# Fitting a minibinder to a hemerythrin-like protein

The helical surface of this target, a hemerythrin-like domain-containing protein from Betaproteobacteria, posed a mixed chemical problem. Leucines and aromatic rings lay beside charged and polar groups, so a binder had to cover greasy side chains without stranding their polar neighbours away from water.

Target sequence: MNPVGKLCWQREFETGIGEIDLQHRTLLKLFNKVNLELREDSSSAVWERILHELLGYALYHFWCEEDLARQYGYDQEKHTDATAHFDEHLSFAETINDLRARLRAGERLAKATLIDFLRDWLARHITDSDQWLVAHILEKQRLAGERIAASARTQA

Starting minibinder, 69 residues: MSEEELRRELKIDAIVAALAAGVDLKGLSKDDVKRFMRYYIERFIGKDLSEEEKEEIAEEIARELEEKL

The two are predicted to dock like this:
């Protein structure tokens, strides 16, 4: 076990939706970059850049997931699950924004506060909440493909 | 902080965040960029802006990002 550990791509992170998997790999790269660049004595300017980069990409990824959820009816058909998923996205944003507010108030942030949060959050979110969303999408795509195939047989 | 200063700060923060995500923005339509910026504004500072203000800020940001991309 590598307790200082970079997050490496693992098979259970794979969802099967290429765009989502690419975004997840990008998030892992970003986490590993932050873990390498951020130091206990990093300036407030370095912290602000890192928190901005994290928030910007994470929110883009969350938006993509929520847009897909609406496209495939996840928010309607699995309302409770979708609400919980979207709340996790909001909670992430609130956590990062809290850190930014503390930094602007002059607080020195501990690296472990951010790194432990990101590691635990990313691994849990990717292997649980994201998998439920993607399973719904893949099932919808499978059913659409079966209807197309059935129609082609009937029309031929 | 005045409303004008808040609006300017939001715009700068949103532009910086979008540039950090710029790898994935290149293929997006202007409408998609606007929808994403709207999402970002709502998550970044909360819900005190009117629906019209959110729309105006998101449209302005999307236009500026389109000029840079």
């Amino acid at each position: 076990m590598n307790p200082v550990g970079k997050l490496c791509w693992q098979r259970e992170f794979e969802t099967g939706i290429g765009e989502i998997d690419l975004q997840h790999r990008t998030l892992l790269k970003l986490f590993n970059k932050v873990n390498l660049e951020l130091r206990e004595d990093s300036s407030s300017a370095v912290w602000e850049r890192i928190l901005h980069e994290l928030l910007g990409y994470a929110l883009y990824h969350f938006w993509c997931e929520e847009d897909l959820a609406r496209q495939y009816g996840y928010d309607q058909e699995k309302h409770t699950d979708a609400t919980a998923h979207f709340d996790e996205h909001l909670s992430f944003a609130e956590t990062i924004n809290d850190l930014r507010a503390r930094l602007r108030a002059g607080e020195r942030l501990a690296k472990a506060t951010l790194i432990d949060f990101l590691r635990d959050w990313l691994a849990r979110h990717i292997t649980d909440s994201d998998q439920w969303l993607v399973a719904h999408i893949l099932e919808k795509q499978r059913l659409a493909g079966e209807r197309i195939a059935a129609s082609a047989r009937t029309q031929a | 902080m005045s409303e004008e200063e808040l609006r300017r700060e939001l715009k700068i923060d949103a532009i910086v965040a979008a540039l950090a995500a710029g790898v994935d923005l290149k293929g997006l339509s202007k409408d998609d960029v606007k929808r994403f910026m709207r999402y970002y504004i709502e998550r970044f500072i909360g819900k005190d802006l009117s629906e019209e203000e959110k729309e105006e800020i998101a449209e302005e940001i999307a236009r500026e990002l389109e000029e840079k991309l």

None of these binders was made or assayed; all structures and outcomes were computed.

In the starting model, the binder's helix 3 lay across target Leu59, Tyr60, Phe62 and Trp63, while helices 1 and 2 reached target His52, Tyr57, Tyr60 and Arg100. Each variant was built on and compared with the baseline, the best design up to that point.

## 1. Leu28→Phe

Leu28, in a binder loop, only grazed target Tyr60 and Trp63. With phenylalanine there, the variant was predicted to bind more weakly and was set aside. The new ring did rest against both aromatic residues, so the contacts did not explain the loss.

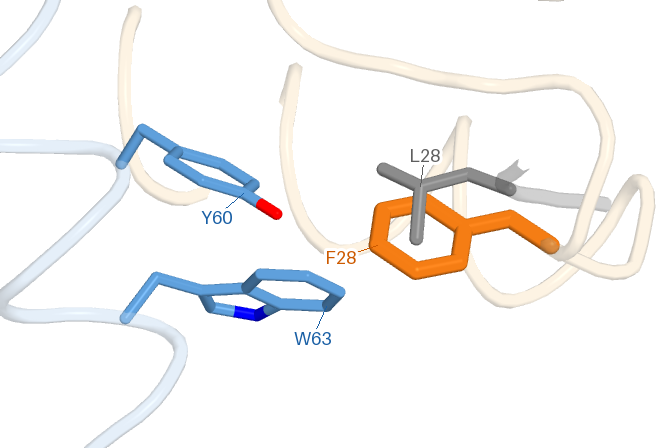
Leu28→Phe, with the old side chain in gray, the new one in orange, and target Tyr60 and Trp63 in blue. Here and below, any dashes link polar atoms that lie close in one sampled model; some don't hold up in repeat predictions, and the text doesn't count them.

## 2. Tyr40→Lys

Tyr40, on binder helix 3, leaned against target Leu59. The lysine variant underperformed badly in silico, and the baseline stood. It could not be placed reliably on the target, leaving its contacts unknown. A flexible, charged chain was probably a poor replacement for a broad ring beside a leucine.

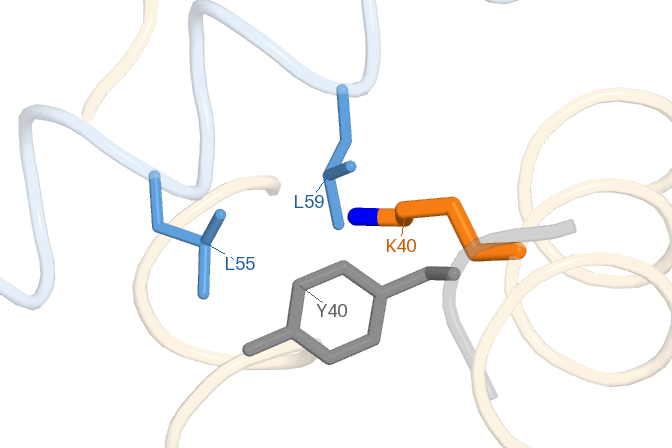
Tyr40→Lys, shown with target Leu55 and Leu59.

## 3. Tyr39→Leu

Neighbouring Tyr39 on helix 3 nestled among target Leu59, Phe62, Trp63 and Glu66, and hydrogen-bonded to that glutamate. Leucine was predicted to be very harmful and was not kept. No dependable binding arrangement emerged. Leucine preserves hydrophobicity but lacks both ring and hydroxyl, and either loss could have mattered.

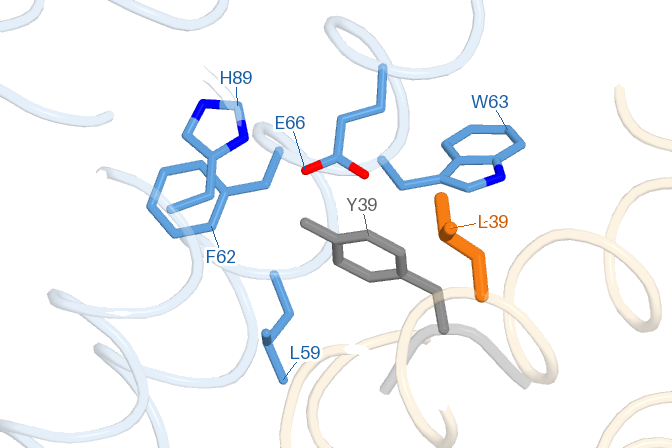
Tyr39→Leu, shown with target Leu59, Phe62, Trp63, Glu66 and His89.

## 4. Ala20→Val

Ala20, on binder helix 1, scarcely reached target Glu53. Valine was predicted to be harmless but no improvement, so alanine stayed. The larger side chain settled against Glu53, while binder Phe44 lost contact with target Leu55. These changes may have cancelled, or extra hydrocarbon beside a glutamate may have been worth little.

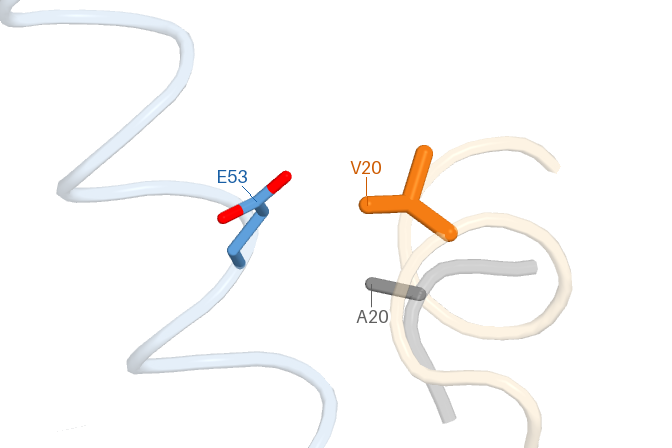
Ala20→Val beside target Glu53.

## 5. Tyr39→Ser

Serine replaced the helix 3 tyrosine that touched target Leu59, Phe62 and Trp63 and hydrogen-bonded to Glu66. The variant was predicted to bind much more weakly and was dropped. Its position on the target was uncertain. Serine has a hydroxyl too, but was presumably too short to reach the glutamate or fill the ring's space.

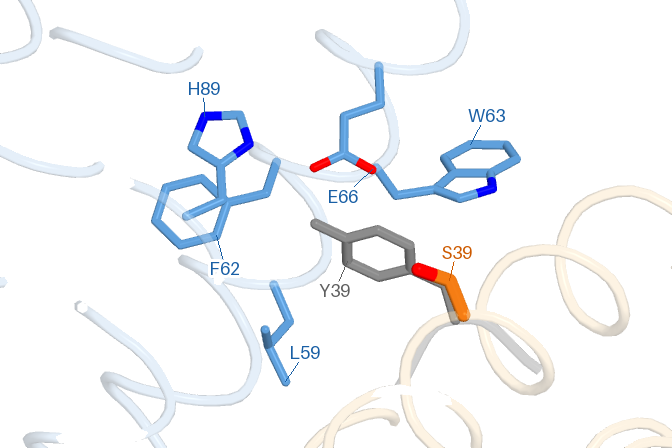
Tyr39→Ser, with target Leu59, Phe62, Trp63, Glu66 and His89 drawn.

## 6. Phe44→Tyr

Binder loop residue Phe44 lay against target Leu55 and Arg100 and shared a backbone hydrogen bond with Asn97. Tyrosine performed about equally in silico, leaving the baseline unchanged. It retained those contacts and added hydrogen bonds to target His52 and Arg100. Polar groups must give up water to pair with each other, which may be why the new bonds brought no clear gain.

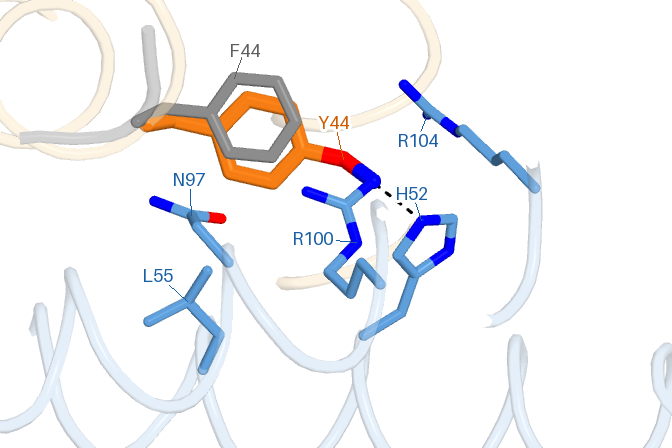
Phe44→Tyr among target His52, Leu55, Asn97, Arg100 and Arg104.

## 7. Ala21→Val

Ala21, on binder helix 1, touched target Tyr57 and Tyr60. The valine variant was predicted to bind more tightly and became the baseline. Valine met the same tyrosines, although binder Phe44 lost its contact with target Leu55. The branched side chain probably filled the space against the rings more fully than a lone methyl group had.

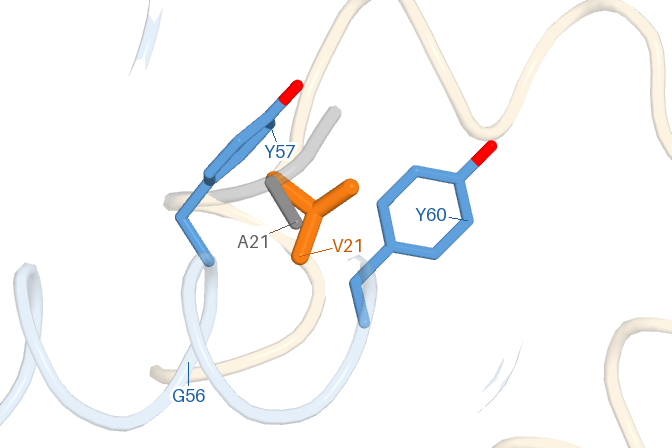
Ala21→Val beside target Gly56, Tyr57 and Tyr60.

## 8. Glu9→Ser

In the new baseline, Glu9 on binder helix 1 formed a salt bridge with target Arg104. Serine was predicted to be harmful, so glutamate remained. The short side chain found no lasting partner. Elsewhere, binder Phe44 gained contact with target His52 and Leu55, and binder Asp13 no longer sat near the like charge of target Glu48. Losing the salt bridge apparently outweighed these changes.

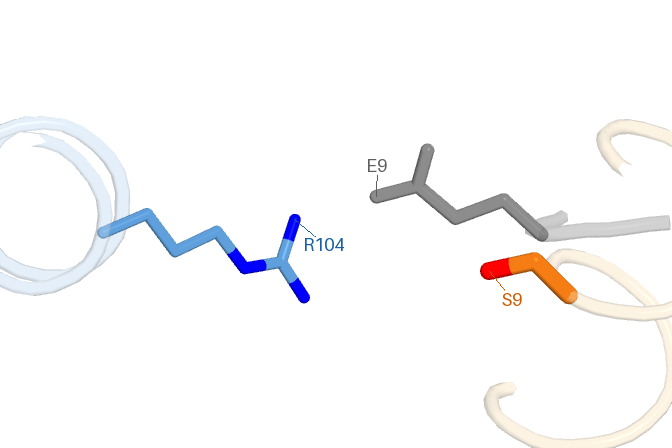
Glu9→Ser, shown with target Arg104.

## 9. Asp24→Asn

Asp24, on binder helix 2, hydrogen-bonded to target Tyr57 and rested on Tyr60. Asparagine underperformed in silico and was not carried forward. It kept the Tyr60 contact but lost the hydrogen bond, while binder Phe44 picked up target His52 and Leu55. A neutral amide generally accepts hydrogen bonds less strongly than a carboxylate, a plausible reason for the decline.

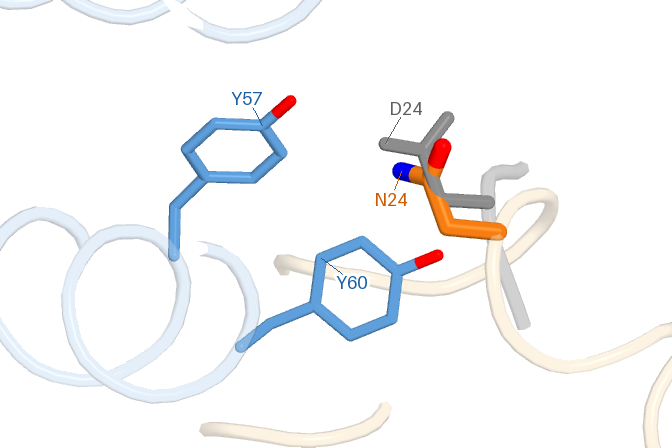
Asp24→Asn beside target Tyr57 and Tyr60.

## 10. Val16→Ile

Val16, on binder helix 1, sat against target His52. With isoleucine, the binder was predicted to bind about as tightly as before, and valine was retained. Isoleucine touched the same histidine and nothing new, suggesting that there was room for an extra carbon but little use for it.

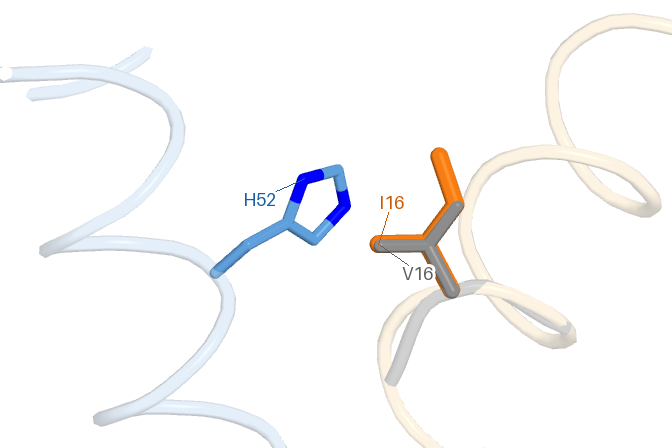
Val16→Ile next to target His52.

## 11. Asp13→Lys

Asp13, on binder helix 1, pressed against target His52 and made side-chain and backbone hydrogen bonds with it. It also formed a salt bridge with target Arg100, though it lay near the negative Glu48. Lysine was predicted to be severely harmful and was rejected.

Packing and the backbone bond with His52 survived, but the side-chain bond and salt bridge vanished. Binder Glu9 also lost its bridge to target Arg104, binder Asp24 its bond to target Tyr57, and binder Phe36 its contact with target Leu59, although binder Phe44 gained target His52 and Leu55. Disrupting aspartate's local pairing seemed to unsettle the wider interface.

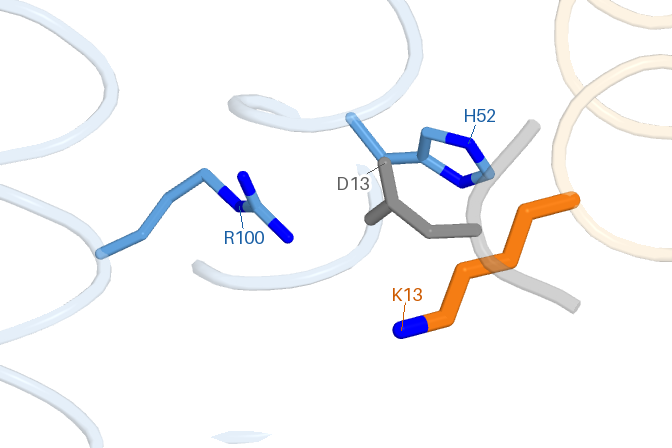
Asp13→Lys, shown with target His52 and Arg100.

## 12. Val16→Pro

Proline took the place of the helix 1 valine that touched target His52. This variant was predicted to bind more weakly, and the baseline held. Proline made no consistent contact with the target. Besides giving up His52, it may have distorted the helix, since its backbone nitrogen cannot donate a hydrogen bond.

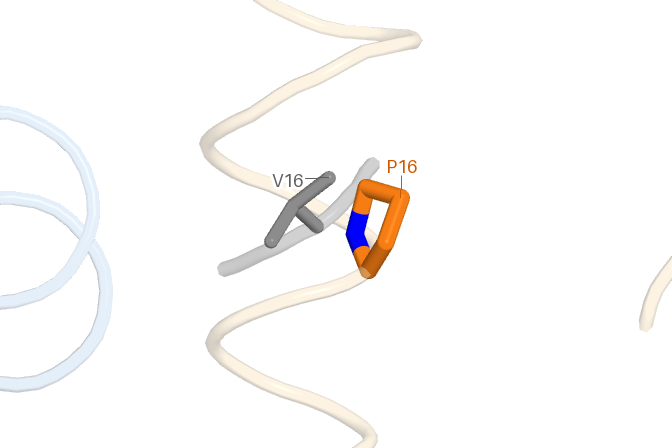
Val16→Pro, with the old binder overlaid on the new pose and no target residue near enough to draw.

## 13. Tyr39→Glu

Binder Tyr39, seated against target Leu59, Phe62 and Trp63 and bonded to Glu66, was changed to glutamate. The variant underperformed by a wide margin in silico and was discarded. No trustworthy complex was obtained. Repulsion from Glu66 may have contributed, but neutral leucine and serine had also fared badly, pointing to loss of the tyrosine itself as the shared cause.

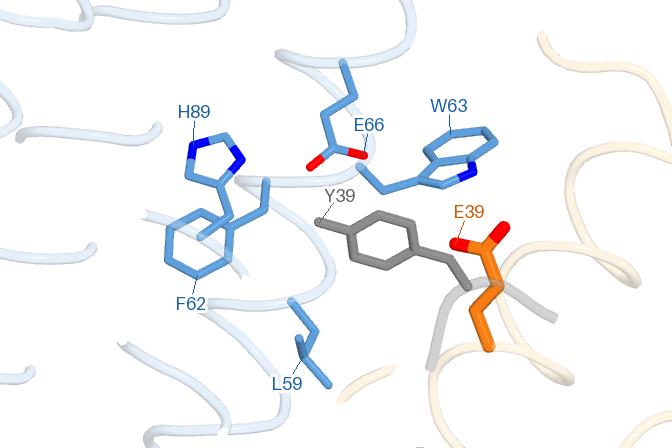
Tyr39→Glu, shown with target Leu59, Phe62, Trp63, Glu66 and His89.

## 14. Asp24→Glu

This substitution lengthened the helix 2 aspartate that hydrogen-bonded to target Tyr57 and touched Tyr60. It was predicted to be helpful, and Glu24 joined Val21 in the baseline. Glutamate preserved both interactions and also lay against Tyr57. Read alongside the asparagine variant, this suggested that the carboxylate sustained the hydrogen bond while the extra methylene improved packing.

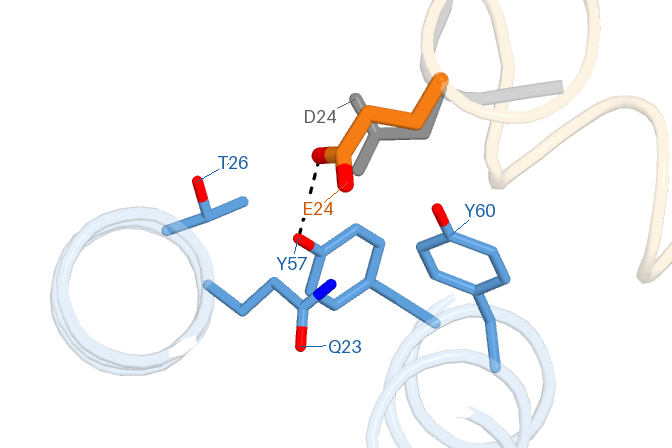
Asp24→Glu among target Gln23, Thr26, Tyr57 and Tyr60.

## 15. Asp13→Glu

The same lengthening was applied to binder Asp13, which hydrogen-bonded to target His52 and paired with Arg100. The variant was predicted to bind far more weakly, so aspartate stayed.

Glutamate formed salt bridges with target Arg100 and Arg104 and kept the packing and backbone bond with His52, but lost the side-chain hydrogen bond. It also sat near target Glu48, while binder Arg35 approached target Arg70, both like-charge pairings. Precise geometry at His52 probably mattered more than an added salt bridge, and repulsion may have raised the cost.

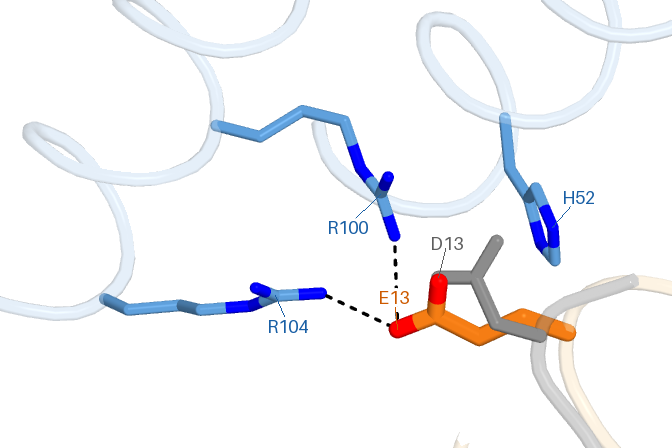
Asp13→Glu beside target His52, Arg100 and Arg104.

## 16. Phe44→Val

In this baseline, binder loop residue Phe44 had no persistent contact with the target. Valine was predicted to be harmless, though without an advantage it was not adopted. It only brushed target Leu55, Leu59, Asn97 and Arg100. Since tyrosine had also made little difference, this side chain probably contributed little.

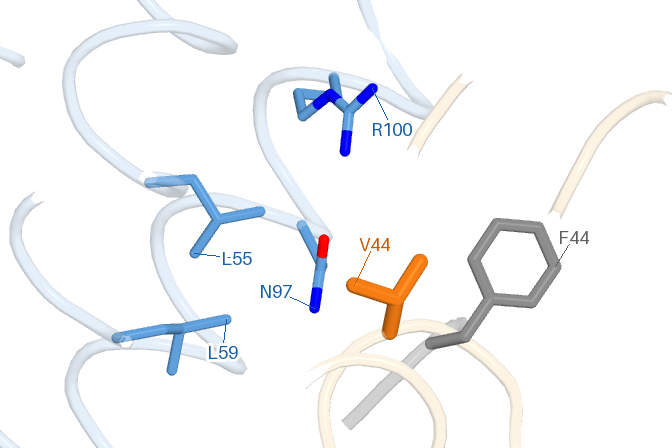
Phe44→Val, shown with target Leu55, Leu59, Asn97 and Arg100.

## 17. Asp13→Asn

Asparagine, similar in size but uncharged, replaced the helix 1 aspartate that engaged target His52 and Arg100. In silico, the variant fell far short of the baseline, which was retained. Asn13 still touched His52, but the hydrogen bonds and salt bridge were gone. Together with the lysine and glutamate results, this implied that the position needed both negative charge and short reach.

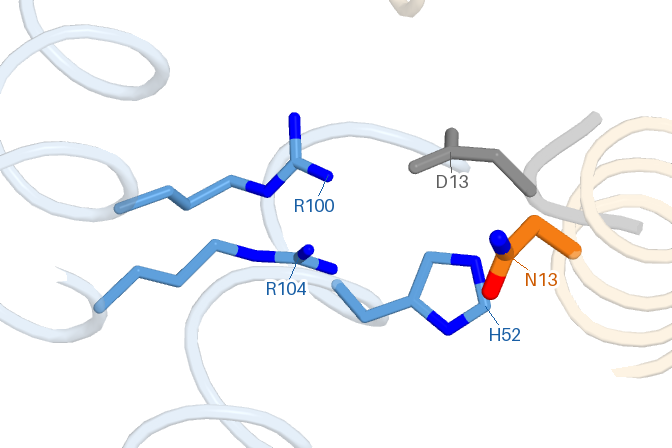
Asp13→Asn, with target His52, Arg100 and Arg104 drawn.

## What this target wants from a binder

The best design carried Ala21→Val + Asp24→Glu. It outperformed the starting design by a large margin in silico, and its interface was modelled with confidence.

Final sequence: MSEEELRRELKIDAIVAALAVGVELKGLSKDDVKRFMRYYIERFIGKDLSEEEKEEIAEEIARELEEKL

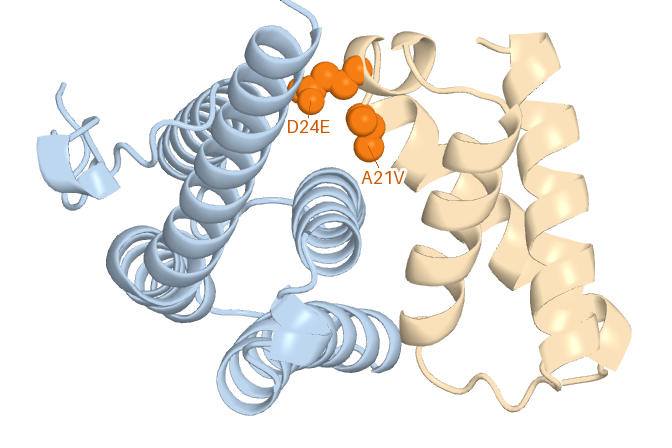
The final complex, with the target in pale blue, the binder in pale orange, and the substituted Val21 and Glu24 side chains as orange spheres.

The predictions favored keeping both tyrosines on binder helix 3. Tyr39 covered target Leu59, Phe62 and Trp63 while bonding to Glu66, and Tyr40 met target Leu55 and Leu59. Binder Phe36 shared this hydrophobic patch, and binder Arg35 paired with target Asp67, though neither was varied. On helix 1, the predictions strongly favored aspartate at position 13, facing target His52 and Arg100, and preferred glutamate to serine at position 9.

The predicted gains came at target Tyr57 and Tyr60, from a small branched hydrophobe at binder position 21 and a longer carboxylate at 24. Valine or isoleucine suited position 16, while positions 20 and 44 tolerated the substitutions tried.

The predictions argued against replacing Tyr39, putting lysine at 40, changing the charge or length of Asp13, neutralizing position 24, placing proline at 16, or enlarging Leu28 to phenylalanine. Overall, they favored side chains matched to their partners in shape, reach and charge over those that merely added contacts.